User: What is the target?

Model: It is a cro/C1-type helix-turn-helix domain protein from a marine sediment metagenome. The site spans helices and adjoining loops, mixing charged and hydrophobic side chains.

User: The binder is an antibody Fv, numbered sequentially along each chain.

Target: MKVIQGIIDAFGGLRPMARKLGVPHQIIYDWRKRGVIPGKRQQQVSDLAAELGIGLSSFKCPACGRFYSDT

Starting Fv: VH: QVQLVQSGAEVKKPGASVKLSCKASGFKFNALEISWVRQAPGQGLEWMGEIFPKRGVKNYAQKFQGRVTITADTSTSTAYMELSSLRSEDTAVYYCAREGRLEVKGNPGATVFILYSWGQGTLVTVSS VL: DIQMTQSPSSLSASVGDKVTITCHASQGISSFLAWYQQKPGKAPKPLIYATSNLLSGVPSRFSGGGSGADYTLTISSLQPEDFATYYCQQNYGEPITFGQGTKVEIK

Model: All structures and binding outcomes here are computed, not measured. The starting Fv, our initial working design, has no reliable modelled position on the target.

User: What does VL Tyr92Phe do?

Model: It is predicted to leave binding about the same. With or without this CDR-L3 hydroxyl, the Fv's placement is uncertain, so the change is dropped.

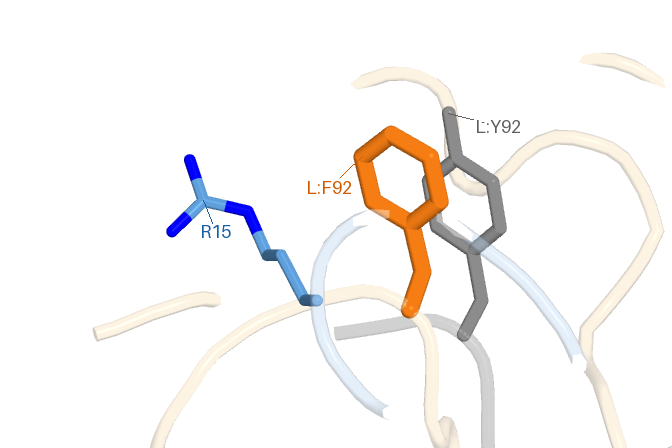
VL Tyr92Phe near target Arg15, with old side chains gray, new ones orange and target residues blue. Each close-up shows one of several predicted models, with close polar atoms joined by dashes; the text goes by what most predictions agree on, which may be fewer bonds.

User: And VH Arg101Phe?

Model: This is predicted to impair binding. CDR-H3 trades a positive charge for an aromatic ring, but no dependable contacts explain the result. Arg stays.

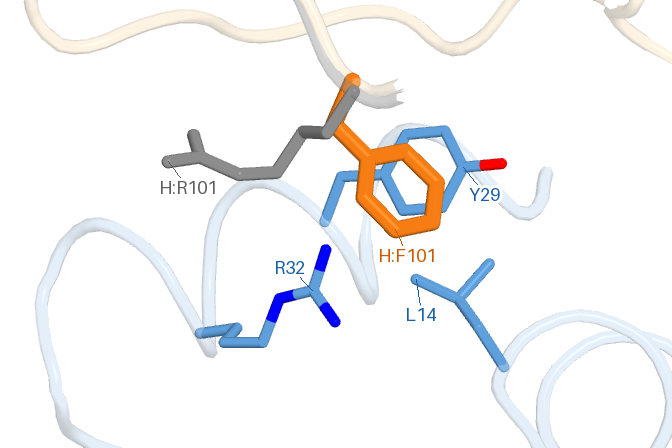
VH Arg101Phe with target Leu14, Tyr29 and Arg32, the old binder overlaid on the new pose.

User: What about VH Ala110Asn?

Model: Predicted binding is impaired, so Ala stays. The larger, polar side chain in CDR-H3 leaves the docking unresolved.

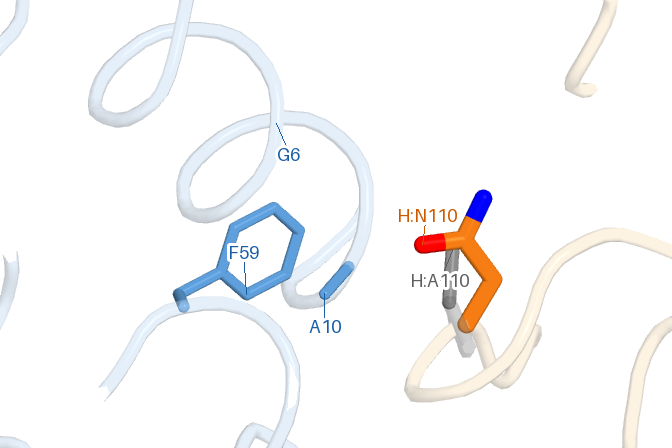
VH Ala110Asn with target Gly6, Ala10 and Phe59, the old binder overlaid on the new pose.

User: How does VH Asn59Asp fare?

Model: The added negative charge in CDR-H2 is predicted to impair binding and is discarded. There is no trustworthy interface to show why.

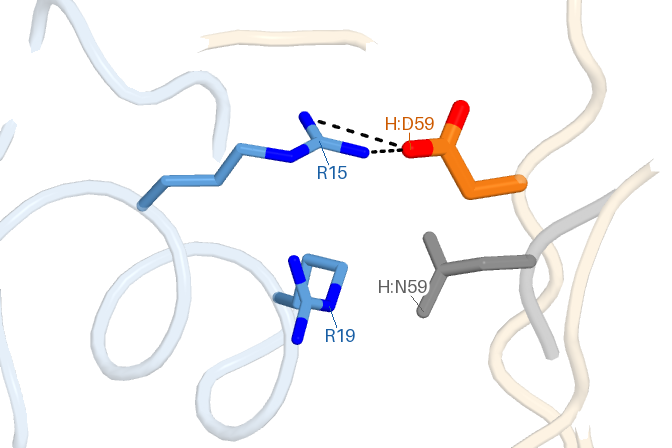
VH Asn59Asp with target Arg15 and Arg19.

User: And VH Arg101Leu?

Model: It is predicted to impair binding, with placement still uncertain. Phe and Leu both fall short, suggesting this position prefers a charged or polar tip. Arg remains.

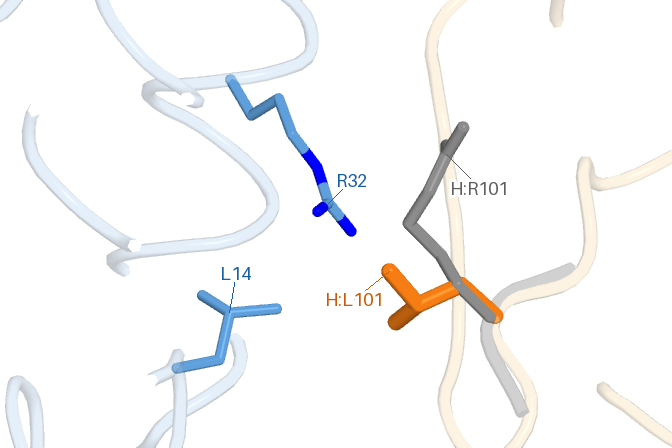
VH Arg101Leu with target Leu14 and Arg32, the old binder overlaid on the new pose.

User: What about VH Lys54Arg?

Model: Predicted binding is essentially unchanged. The swap preserves a CDR-H2 positive charge without settling the pose, and Lys stays.

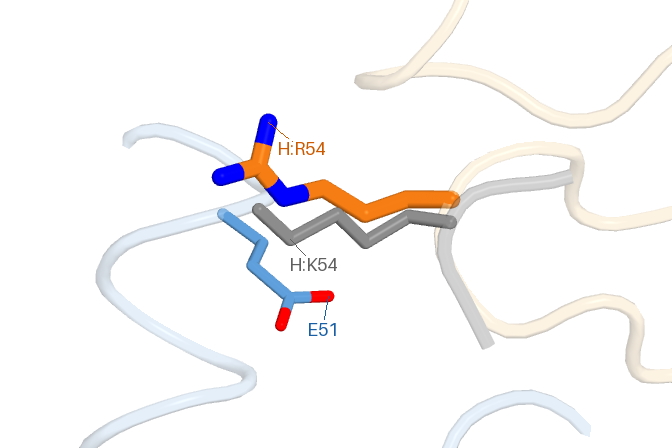
VH Lys54Arg with target Glu51.

User: And VH Thr111Asn?

Model: This is predicted to improve binding greatly, and the Fv now docks convincingly. In CDR-H3, Asn111 makes a backbone-to-backbone hydrogen bond with target Asp9 and also hydrogen-bonds to the backbone of target Ala10. Its amide plausibly reaches a partner that the shorter, branched Thr cannot. This mutant becomes the working design.

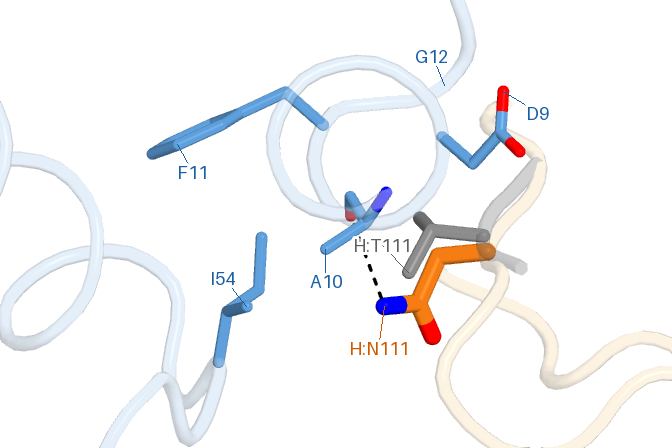
VH Thr111Asn with target Asp9, Ala10, Phe11, Gly12 and Ile54.

User: What happens with VH Ala31Lys, Arg55Leu and Asn59Tyr together?

Model: The combination is predicted to impair binding and is dropped. In CDR-H2, Leu55 still rests against target Leu48 but loses Arg's salt bridge to target Glu51. Lys31 in CDR-H1 only grazes Glu51, while Tyr59 lies against target Arg19 as Asn did. The lost bridge may matter, but no change is isolated.

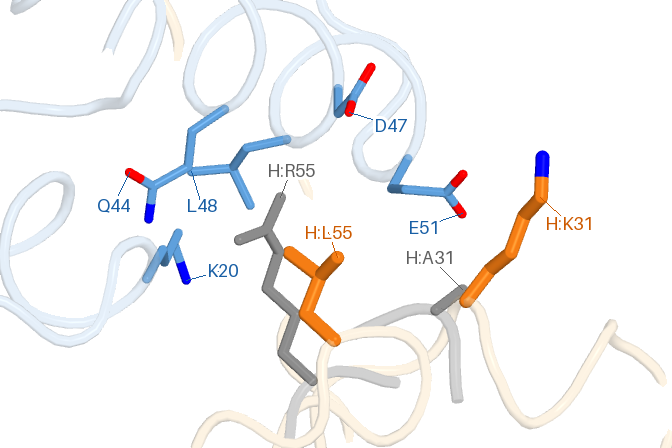
VH Arg55Leu and Ala31Lys with target Lys20, Gln44, Asp47, Leu48 and Glu51.

User: And VH Gly100Ala, Arg101Lys and Phe113Tyr?

Model: These CDR-H3 changes are predicted to impair binding severely, and reliable docking disappears. In the working design, which stands, Arg101 hydrogen-bonds to the backbone of target Leu52 and Gly53, Phe113 nestles against target Phe11, Gly12 and Lys20, and Gly100 makes no lasting contact. Tyr's hydroxyl might fit poorly in that snug spot, though the cause is uncertain.

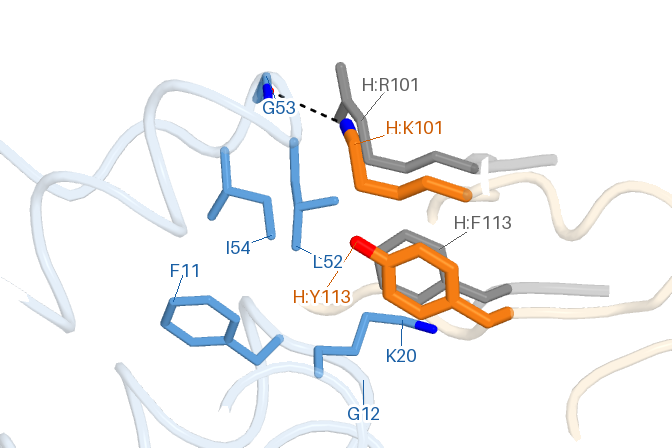
VH Phe113Tyr and Arg101Lys with target Phe11, Gly12, Lys20, Leu52, Gly53 and Ile54.

User: What about VH Gly109Phe, Ala110Pro and Phe113Leu?

Model: Predicted binding is sharply impaired and the pose becomes uncertain, so none is kept. Gly109 and Ala110 sit by target Asp9, where added bulk and a rigid proline could distort the loop carrying Asn111. Leu113 also removes an aromatic surface. Any of these could contribute.

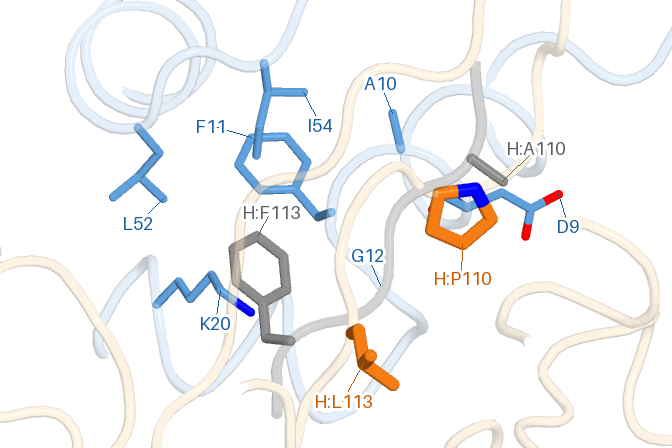
VH Phe113Leu and Ala110Pro with target Asp9, Ala10, Phe11, Gly12, Lys20, Leu52 and Ile54.

User: And VH Glu33Asp, Arg101Lys and Phe113Trp?

Model: Together they are predicted to improve binding, giving a new working design. Asp33 in CDR-H1 forms salt bridges with target Arg19 and Lys20, where Glu reached only Lys20. Trp113 lies against target Pro16, Lys20 and Leu52 and hydrogen-bonds to the backbone of target Phe11, which Phe's ring cannot do. Lys101 keeps the bond to target Gly53 and the packing against target Ile54, but loses the Leu52 bond. Meanwhile, VH Lys54 takes over the Glu51 bridge as VH Arg55 shifts toward target Leu21. The credit belongs to the set.

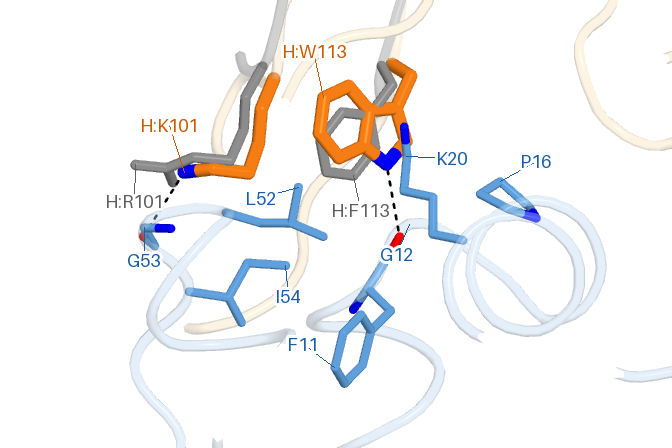
VH Phe113Trp and Arg101Lys with target Phe11, Gly12, Pro16, Lys20, Leu52, Gly53 and Ile54.

User: How about VH Ala31Gly and Asn111Val with VL Phe32Trp?

Model: This mutant is predicted to impair binding heavily and is set aside. Val111 keeps the backbone bond to target Asp9 and touches Ala10 and Gly12, but loses the Ala10 hydrogen bond. Gly31 only brushes target Leu52, while VL Trp32 in CDR-L1 leans more fully on Gly12. Losing the amide is a plausible cause, since Val is branched like the original Thr, but the other changes may contribute.

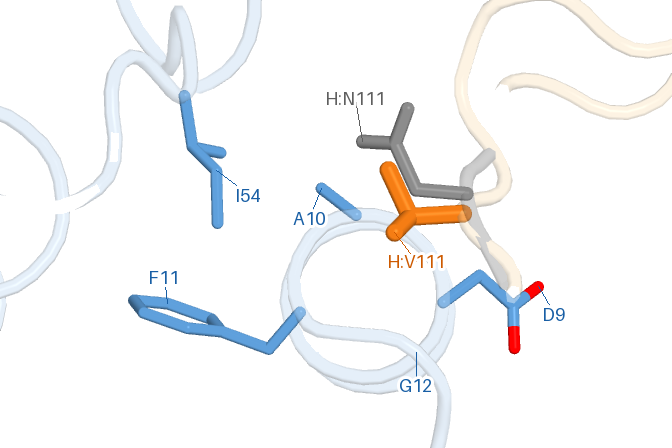
VH Asn111Val with target Asp9, Ala10, Phe11, Gly12 and Ile54.

User: And VL Asn91Phe?

Model: No real change in binding is predicted. Neither side chain at this CDR-L3 position consistently reaches the target, so Asn stays.

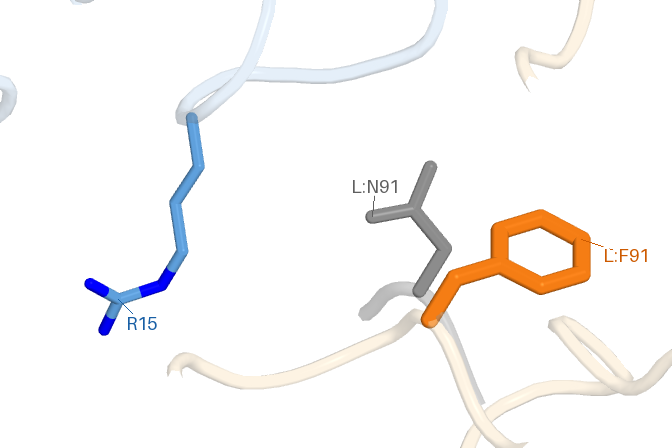
VL Asn91Phe with target Arg15.

User: What does VH Asn59Asp do in this background?

Model: It is again predicted to impair binding and is dropped. Asn has no persistent contact here, and Asp merely skims target Arg19 without forming a salt bridge. The contacts do not explain the loss.

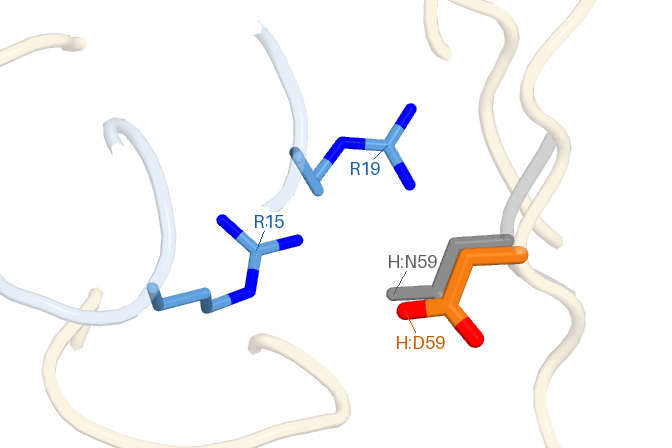
VH Asn59Asp with target Arg15 and Arg19.

User: And VL Tyr92Glu?

Model: Predicted binding holds about level, so Tyr stays. Both side chains only graze target Arg15, probably too loosely for opposite charges to help.

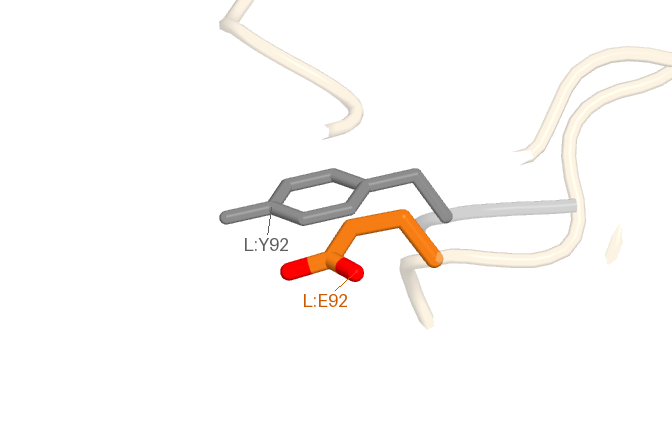
VL Tyr92Glu, with no target residue close enough to draw.

User: What about VH Ala31Leu?

Model: It is predicted to improve binding and joins the working design. Ala only brushes target Lys20, Glu51 and Leu52, whereas Leu sits firmly against Glu51 and Leu52. Its longer hydrophobic side chain probably fills space beside that helix. VH Arg55 also gains contact with Lys20.

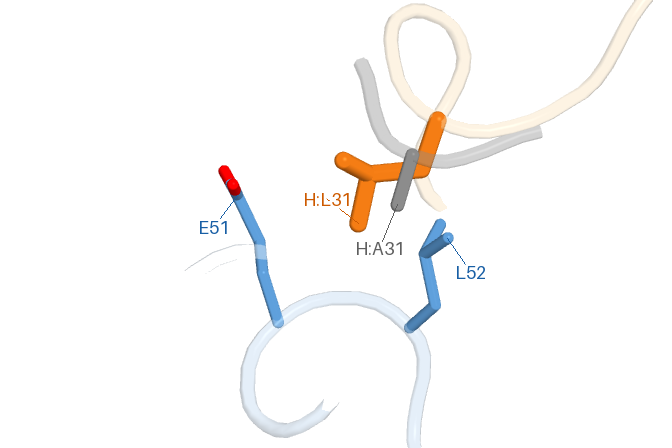
VH Ala31Leu with target Glu51 and Leu52.

User: And VH Trp113Phe?

Model: The reversion is predicted to impair binding, so Trp stays. Phe still meets target Pro16 and Lys20 and adds Gly12, but loses the hydrogen bond to Phe11's backbone. That suggests the indole NH contributes beyond ring packing.

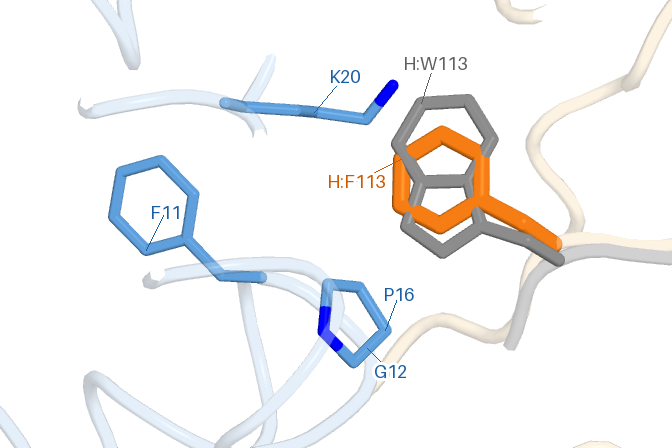
VH Trp113Phe with target Phe11, Gly12, Pro16 and Lys20.

User: What if VH Trp113Phe comes with Gly100Ala and Leu115Ile?

Model: Binding is predicted to stay about the same, and the working design stands. The Phe11 bond is again lost, and positions 100 and 115 make no lasting target contact before or after. They may compensate by shaping CDR-H3, but the contacts do not show how.

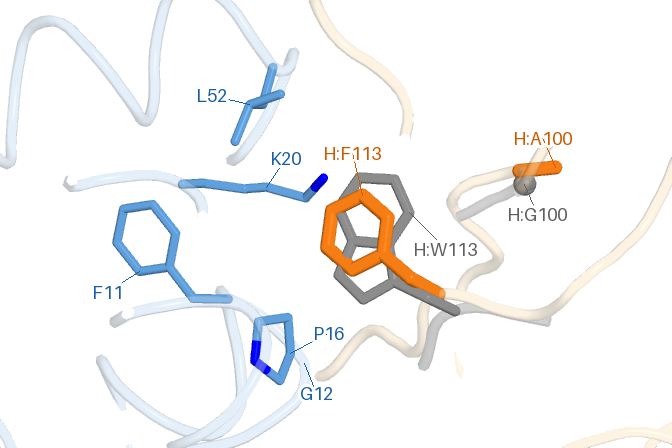
VH Trp113Phe and Gly100Ala with target Phe11, Gly12, Pro16, Lys20 and Leu52.

User: Which design is best overall?

Model: The one carrying VH Ala31Leu, Glu33Asp, Arg101Lys, Thr111Asn and Phe113Trp, with VL unchanged. It is predicted to bind far better than the start, through a confidently modelled interface.

Final Fv: VH: QVQLVQSGAEVKKPGASVKLSCKASGFKFNLLDISWVRQAPGQGLEWMGEIFPKRGVKNYAQKFQGRVTITADTSTSTAYMELSSLRSEDTAVYYCAREGKLEVKGNPGANVWILYSWGQGTLVTVSS VL: DIQMTQSPSSLSASVGDKVTITCHASQGISSFLAWYQQKPGKAPKPLIYATSNLLSGVPSRFSGGGSGADYTLTISSLQPEDFATYYCQQNYGEPITFGQGTKVEIK

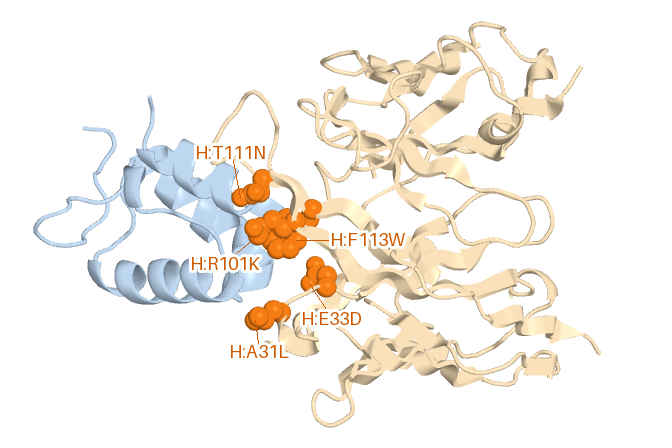
The final complex, with the target pale blue, the binder pale orange and changed side chains as orange spheres.

User: What does this target want from a binder?

Model: The predictions favor a VH-led interface that hydrogen-bonds to exposed target backbone. In CDR-H3, that means an amide at 111 beside target Asp9 and Ala10, Trp at 113 bonding to Phe11 and covering Pro16 and Lys20, and a long basic side chain at 101 reaching Gly53.

Around these, they favor complementary charges: VH Asp33, Glu50 and Glu99 facing target Arg19 and Lys20, and VH Lys54 facing Glu51. VH Arg55 bonds to the backbone of target Lys20 and Leu21, and a hydrophobic Leu at VH 31 suits target Glu51 and Leu52.

They disfavor Phe or Leu at VH 101, Asn at 110, Asp at 59 and Phe alone in place of Trp113. Val111, Tyr or Leu at 113, and bulk or proline at 109 and 110 are also suspect, though seen only in combinations. The changes at VL 91 and 92 offer no predicted gain.